Q: The target is 2,4-dihydroxyhept-2-ene-1,7-dioic acid aldolase from Pseudomonadota, possibly just one domain of it.

Target sequence: MPASRAVVPTAHASRYLQQLCKHWGHKFEVSFDPAQGRVKLPFGPVDLLADDVALTVTCTIEGDGDLARMQQVVADHLNRFAHREGELAFAWQPLA

Starting binder, the first parent: SLEAKLRAFRNFIFYIDRAIRYLETRREGPRGERNRRILRILKDMKIRLLGLYAELRARGESWSPSDLTPEEKEALYEYMQND

Backbone model:
């Protein structure tokens, strides 16, 4: 299954994780706490891990989804929350 | 396993139904026309997938999201992207 991960440097990882999970909880199945989260999107899950230096985001496509488009949706949403600190850097790396 | 794949397919249909219910409360307003368009596609998709689920379960066959049409996929991406 196609998957990718970005380790996003930020001091506010837990805040962004919780904001995303709360936001998407109205539309999707979500489970989270301040350090980890999972959002079940139609084409596969997004997994989030937060520590004091980074937010780690993993996108997994189940079946015939578009990984790049999934990445863009997730990045766009997280950047809405990061408005004050500026655009977050997503260096997506494929997982084997 | 076949049972896990069929369960995942049923769960996917439940997610489609949840999206339908979400959009039904948002048929009007500034994004109403877009939401009504997506809603029509999702409702047609749900009917098609329920029928397919019953057929595949009876035949002991699995389903893949690759069965979705480009229009169906686009509706789901728009649903994901837009609030």
């Amino acid at each position: 299954m196609p998957a990718s991960r970005a380790v996003v440097p930020t001091a506010h990882a837990s805040r962004y994780l919780q904001q995303l999970c709360k936001h998407w909880g109205h539309k999707f199945e979500v489970s989270f706490d301040p350090a980890q989260g999972r959002v079940k999107l139609p084409f596969g899950p997004v997994d989030l891990l937060a520590d004091d230096v980074a937010l780690t985001v993993t996108c997994t496509i189940e079946g015939d989804g578009d990984l790049a488009r999934m990445q863009q949706v997730v990045a766009d949403h997280l950047n809405r929350f990061a408005h004050r600190e500026g655009e977050l850097a997503f260096a997506w790396q494929p997982l084997a | 396993s076949l049972e896990a794949k069929l369960r995942a397919f049923r769960n996917f249909i439940f997610y489609i139904d949840r999206a339908i219910r979400y959009l039904e409360t948002r048929r009007e307003g500034p994004r109403g026309e877009r939401n009504r368009r997506i809603l029509r596609i999702l409702k047609d998709m749900k009917i098609r997938l329920l029928g397919l689920y019953a057929e595949l379960r009876a035949r002991g066959e699995s389903w893949s999201p690759s069965d979705l049409t480009p229009e169906e996929k686009e509706a789901l991406y728009e649903y994901m992207q837009n609030d």

A: Every structure and every change in binding here is predicted, not measured.

Q: True or false: the binder's E74→L variant would outperform the parent in predicted binding.

A: False, the two would roughly tie, so the parent stays. E74, in helix 3, forms a salt bridge with target R69, which leucine only grazes. Contacts also shuffle near the binder's C-terminus. The bridge seems dispensable.

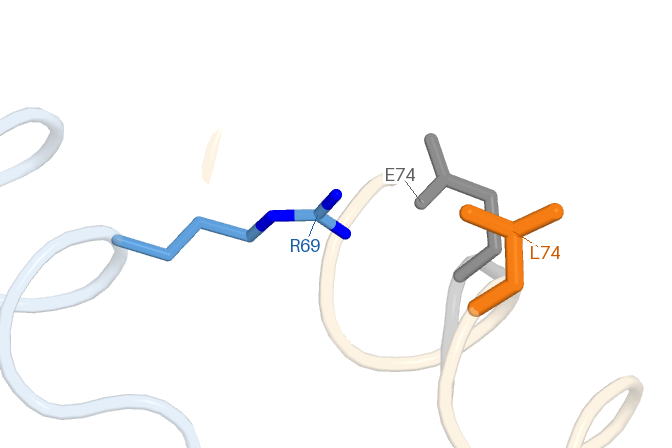
E74→L beside target R69, with the old side chain gray, the new one orange and target residues blue. These views use one predicted model apiece and draw its polar contacts as dashes; a bond that most other predictions lack is treated as absent in the text.

Q: Is the K73→E variant predicted to bind less well than the parent?

A: Yes, weaker binding is predicted. K73, in helix 3, rests on target F43 and engages target D64 through a salt bridge and a backbone hydrogen bond. Glutamate keeps only the F43 contact, and binder D83 lets go of target H23. Putting a negative charge near D64 probably hurts.

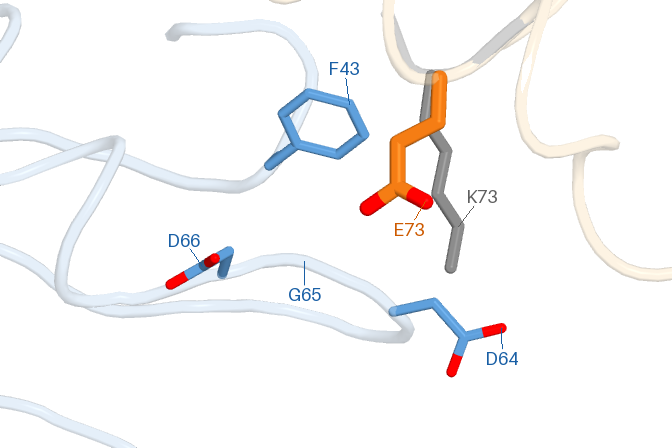
K73→E with target F43, D64, G65 and D66.

Q: Is the binder's predicted binding improved by P65→L?

A: It appears not; predicted binding worsens. This loop proline has no lasting contact with the target, whereas leucine lies against target G63. That small gain may not repay the loss of proline's rigidity, though the contacts leave the cause open.

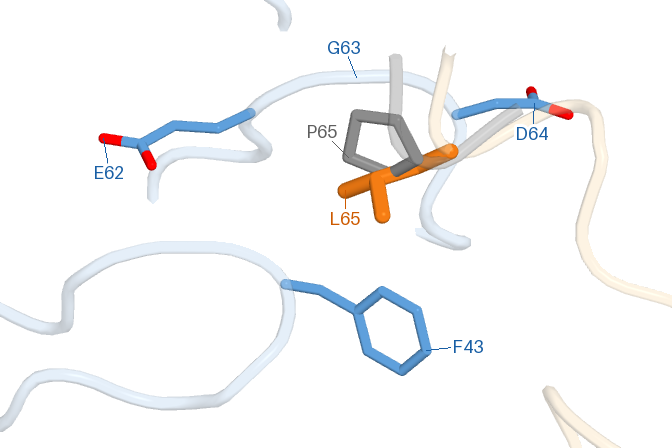
P65→L near target F43, E62, G63 and D64.

Q: In the computational model, does Y15→I tighten or loosen the complex?

A: It tightens the modelled complex, and the variant becomes the parent. In helix 1, tyrosine merely brushes target K40, while isoleucine settles against target P42. A compact aliphatic side chain seems a better match for that nonpolar ring.

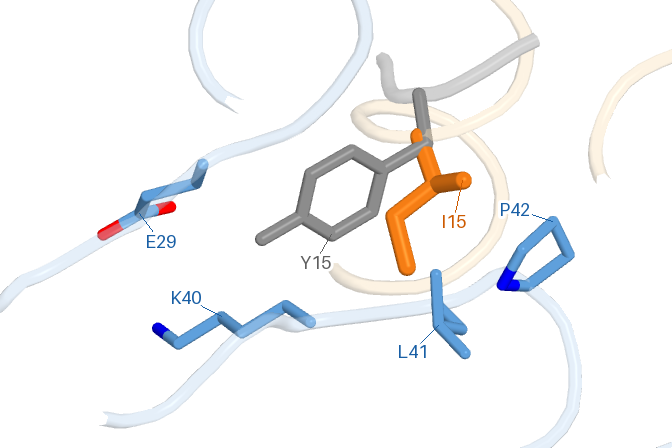
Y15→I with target E29, K40, L41 and P42.

Q: Is R18→K expected to increase affinity?

A: No; little change is expected, and arginine stays. R18, in helix 1, leans on target F28, and lysine lies along both F28 and its neighbor K27. Either long side chain can apparently cover this patch.

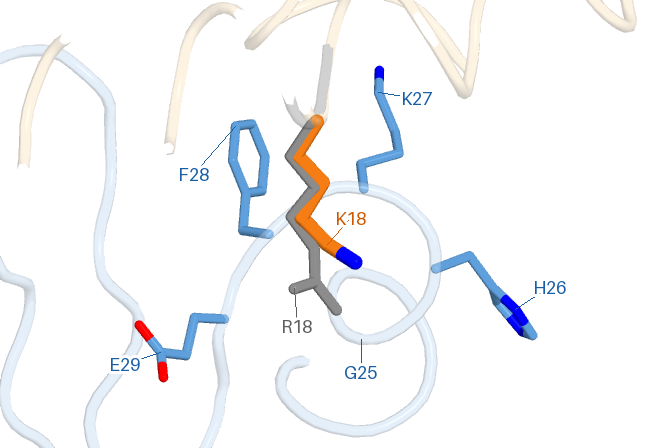
R18→K beside target residues G25 through E29.

Q: In what direction, if any, would D83→N move predicted binding?

A: Sharply downward. The binder's terminal aspartate hydrogen-bonds to target H23 and forms a salt bridge with target R80. Neutral asparagine gives up the bridge, reaching target H23 and W24 through its backbone and touching target K27. Meanwhile binder Y79 loses hold of K27, and binder M80 leaves target V73. Removing the charge may unsettle this whole end of the binder.

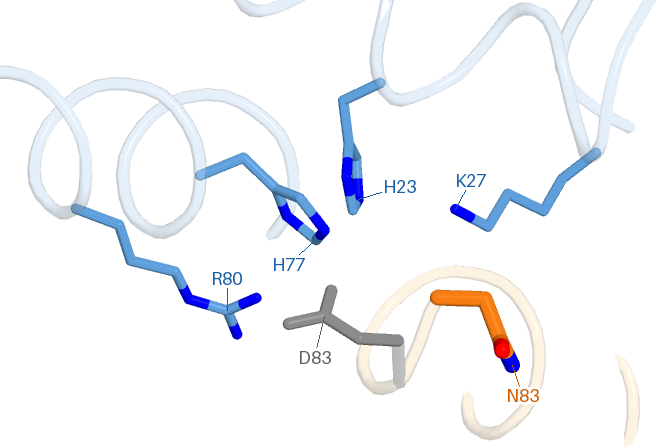
D83→N among target H23, K27, H77 and R80.

Q: True or false: the D67→E variant would outperform the parent in the model.

A: False, they would come out about even, and aspartate stays. In this loop, D67 hardly reaches target D64. The longer glutamate touches it but also brings like charges together, so the two effects may cancel.

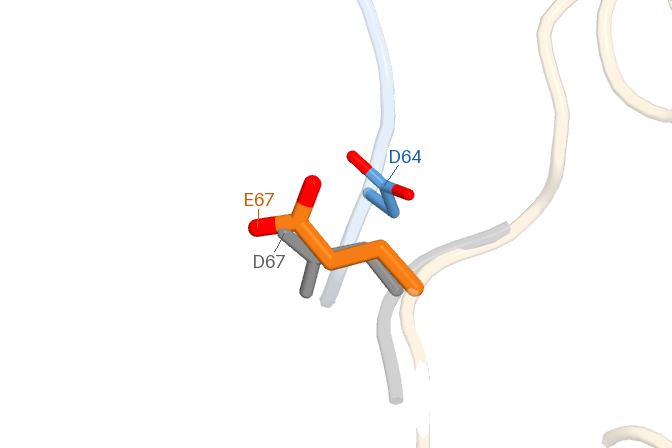
D67→E next to target D64.

Q: Is weaker binding expected from L76→K?

A: Yes, much weaker binding is expected. L76, in helix 3, nestles against target P42 and F43. With lysine, no reliable binding arrangement emerges, so its contacts are unknown. Burying a charge against this hydrophobic patch is probably costly.

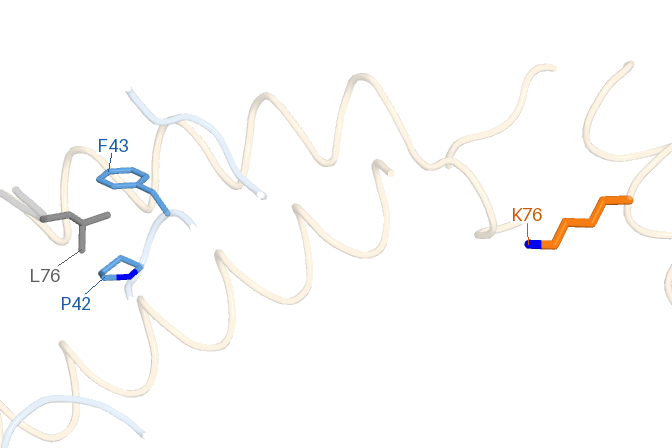
L76→K, with the variant overlaid on the parent's pose, by target P42 and F43.

Q: Does R18→Y improve the binder in the predictions?

A: It appears not; little changes, and the parent stands. Tyrosine preserves arginine's contact with target F28, adds target K27 and hydrogen-bonds to the backbone of target G25. Since a neutral ring serves about as well, reach may matter more than charge here.

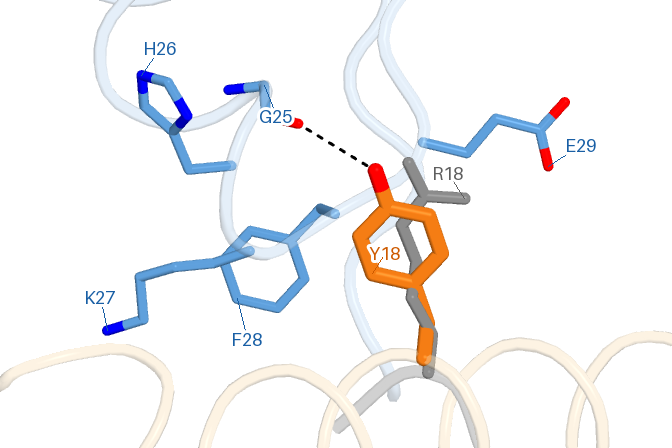
R18→Y alongside target residues G25 through E29.

Q: Does L68→Y tighten or loosen the modelled complex?

A: It loosens it. This loop leucine only skims target F43 and D64. Tyrosine presses on both and hydrogen-bonds to the backbone of target P42, while binder R18 and K73 gain hydrogen bonds to the target's backbone. These additions do not explain the decline, and they show that extra contacts need not bring a better prediction.

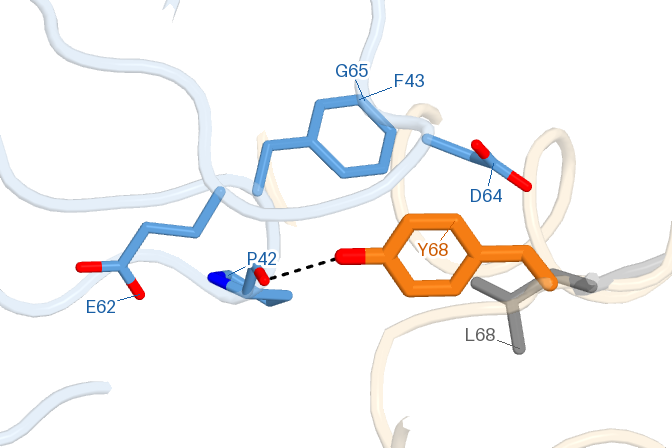
L68→Y with target P42, F43, E62, D64 and G65.

Q: Is P65→K expected to increase affinity?

A: Yes, an increase is expected, and this becomes the parent, with I15 retained. Where proline made no stable contact, lysine forms a salt bridge with target E62 and a hydrogen bond to the backbone of target P42. Leucine fared worse here, so the benefit probably comes from lysine's charged tip meeting an acidic loop.

Binder D83 also trades its salt bridge with target R80 for backbone hydrogen bonds to target H23 and R80. Losing that bridge is therefore unlikely to be the whole explanation for the D83→N round.

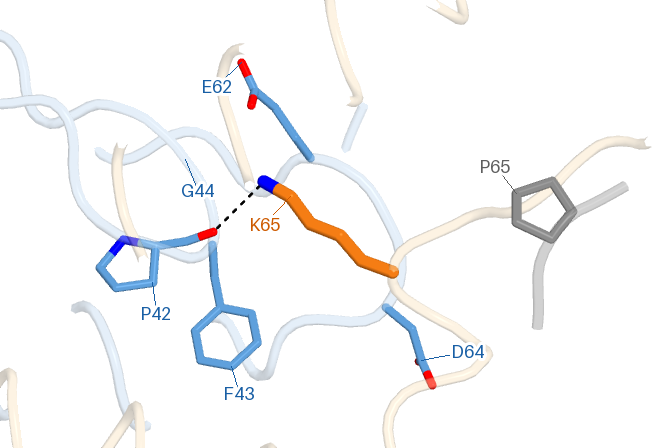
P65→K, with the old binder overlaid on the new pose, near target P42, F43, G44, E62 and D64.

Q: Which way, if any, would Y79→R move predicted binding?

A: Far downward. Y79, in helix 3, lies against target K27 and F28, and hydrogen-bonds with K27 through both its backbone and its side chain. The arginine variant has no dependable placement on the target. Losing the aromatic ring probably matters, and a positive charge beside K27 may add to the cost.

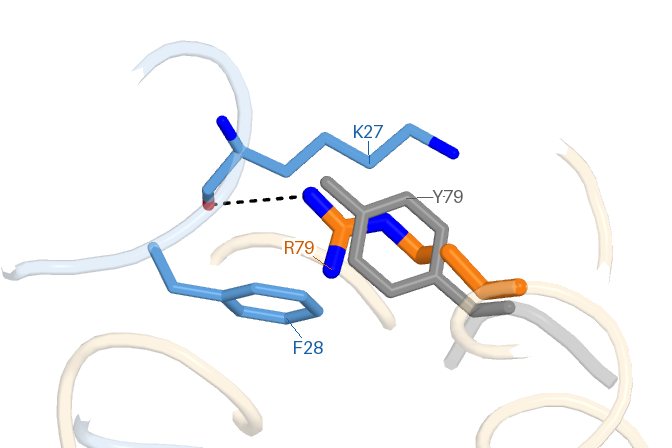
Y79→R by target K27 and F28.

Q: True or false: the Y53→D variant would outperform the parent in predicted binding.

A: True, and it becomes the parent, carrying I15 and K65 along. Position 53 is in helix 2, where neither residue makes a persistent contact with the target. The only shift is that binder S66 stops touching target D64, which does not account for the gain. An indirect effect on the binder's fold or charge is possible.

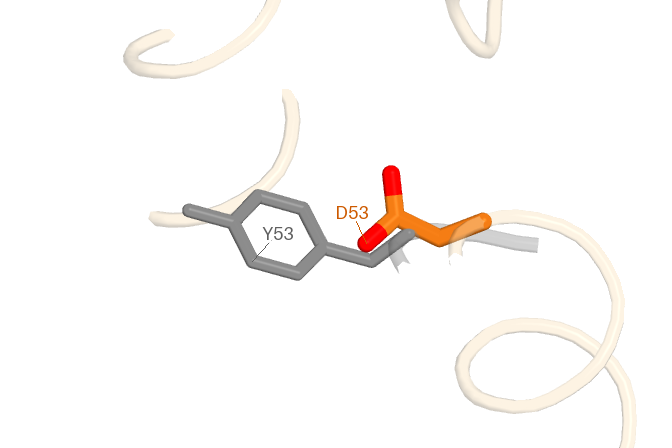
Y53→D, with no target residue near enough to be drawn.

Q: Is the F14→I variant expected to bind less well than the parent?

A: No, comparable binding is expected, and phenylalanine stays. F14, in helix 1, just brushes target E29, while isoleucine has no regular partner on the target. Binder R18 also loses a hydrogen bond to the backbone of target F28. Neither contact seems to contribute much.

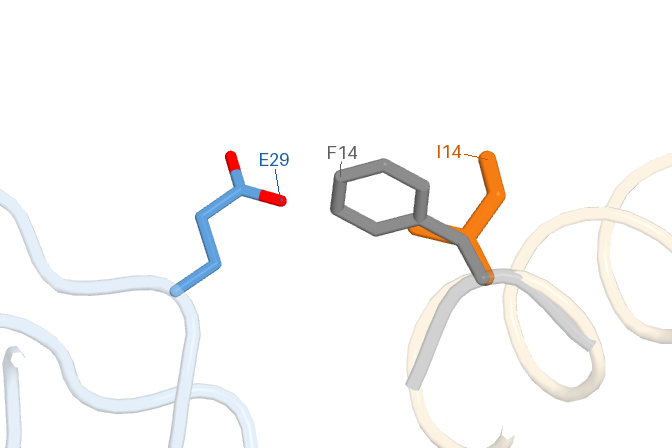
F14→I near target E29.

Q: Is predicted binding improved by K73→R?

A: It appears not; it is about the same, so lysine stays. Arginine retains the contact with target F43 and the salt bridge with target D64, and also rests against D64. Binder K65 exchanges its links to target P42 and E62 for a hydrogen bond to the E62 backbone, and binder R18 loses its bond to target F28. Taken with the glutamate round, this suggests a preference for positive charge at 73.

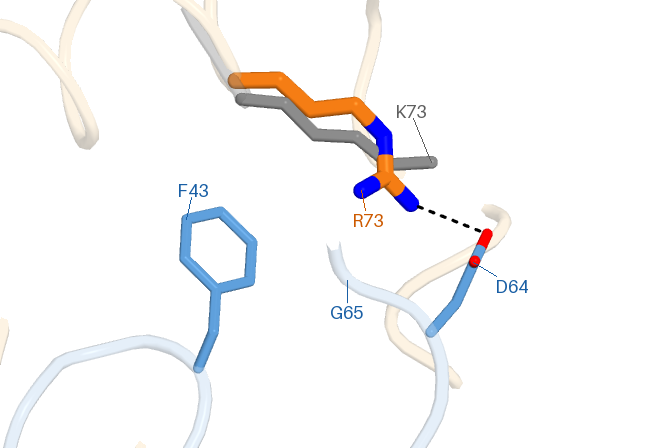
K73→R with target F43, D64 and G65.

Q: In the model, does I15→L tighten or loosen the complex?

A: Neither; it is essentially unchanged, and isoleucine stays. Both side chains sit against target P42, which seems to accept either branching pattern in an aliphatic residue of this size.

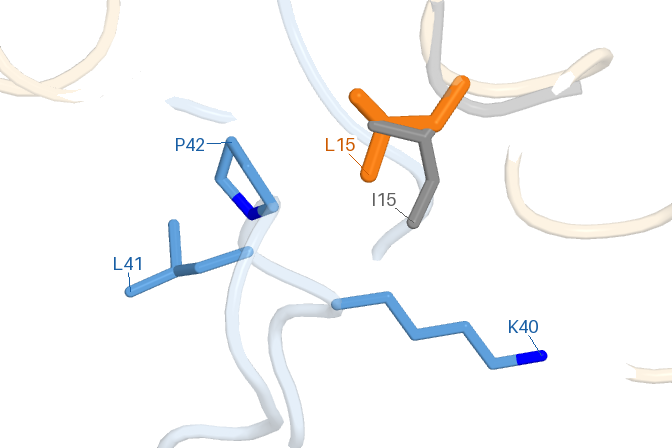
I15→L beside target K40, L41 and P42.

Q: Is Y79→P expected to raise affinity?

A: No; a large decrease is expected. Proline removes the tyrosine ring that covers target K27 and F28 and the hydroxyl that bonds to the K27 backbone, and the model finds no convincing way to seat the variant. Proline may also distort helix 3, but arginine fares badly too, so the loss of tyrosine is the likely common cause.

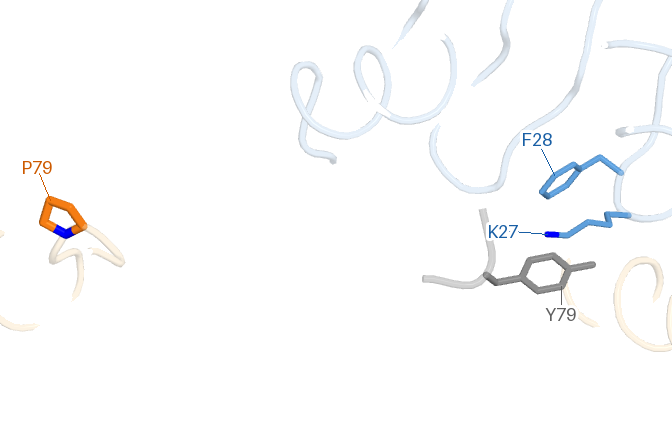
Y79→P, with the variant overlaid on the parent's pose, by target K27 and F28.

Q: In what direction, if any, would Q81→V shift modelled binding?

A: Downward. Near the end of helix 3, Q81 touches target V73, hydrogen-bonds to target D76 and reaches target R80 through its backbone. Valine makes only glancing contact with target V73 and H77. Binder D83 also loses its backbone bond to R80, although binder R18 gains a bond to target G25. Valine is probably too short and nonpolar for this site.

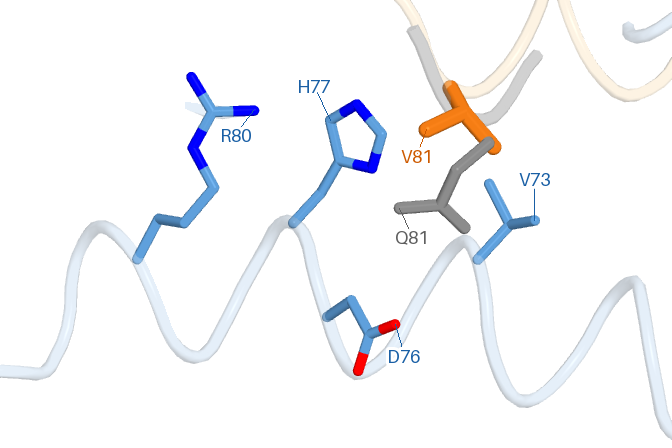
Q81→V among target V73, D76, H77 and R80.

Q: True or false: the R18→N variant would outperform the parent in predicted binding.

A: False, it would underperform. In this parent, R18 lies across target F28 and E29 and hydrogen-bonds to the F28 backbone, whereas asparagine scarcely reaches target K27. Binder D83 also swaps its backbone bonds for contact with target H23 and a salt bridge to target R80. With lysine and tyrosine both tolerated, asparagine seems simply too short.

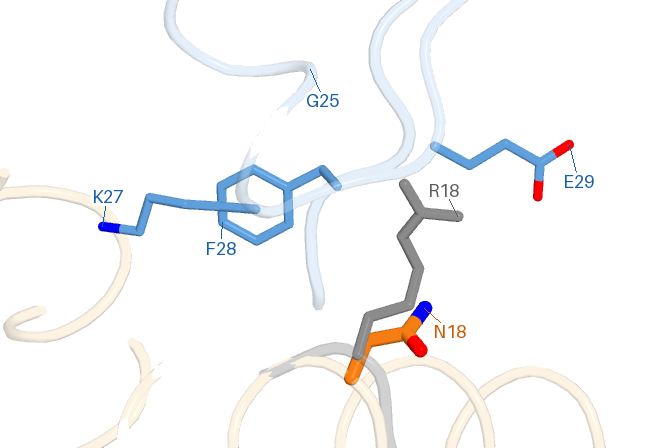
R18→N with target G25, K27, F28 and E29.

Q: Which design comes out best overall?

A: The one carrying Y15→I, P65→K and Y53→D. It is predicted to bind far better than the starting binder, with a confidently modelled interface.

Final sequence: SLEAKLRAFRNFIFIIDRAIRYLETRREGPRGERNRRILRILKDMKIRLLGLDAELRARGESWSKSDLTPEEKEALYEYMQND

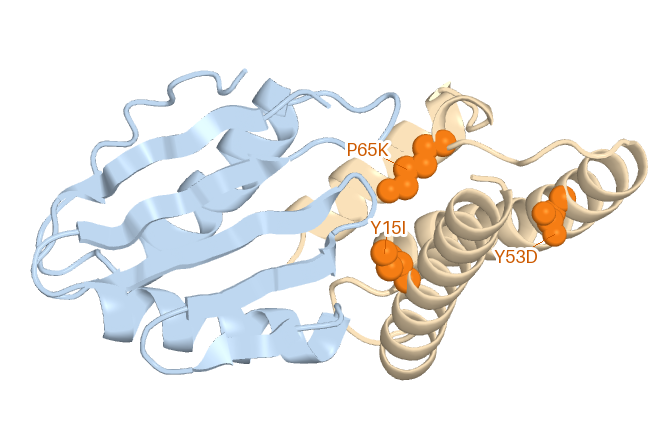
The whole final complex, with the target pale blue, the binder pale orange and side chains that differ from the start as orange spheres.

Q: What does this target want from a binder?

A: The predictions favor nonpolar cover for target P42 and F43, with leucine at binder position 76 and isoleucine or leucine at 15. Binder F12, Y77 and M80 also sit on this patch, though their importance is untested. Against target K27 and F28, the favored residues are tyrosine at 79 and a long side chain at 18, whether arginine, lysine or tyrosine.

The target's acidic loop favors positive partners: lysine at 65 for E62, and lysine or arginine at 73 for D64. Toward target H23, D76 and R80, the predictions favor keeping binder Q81 and D83. Aspartate at 53 helps for unclear reasons, while 14, 67 and 74 tolerate the replacements tried.

The predictions weigh most heavily against lysine at 76, arginine or proline at 79, and asparagine at 83. They also disfavor glutamate at 73, leucine at 65, tyrosine at 68, and the shorter side chains of asparagine at 18 and valine at 81.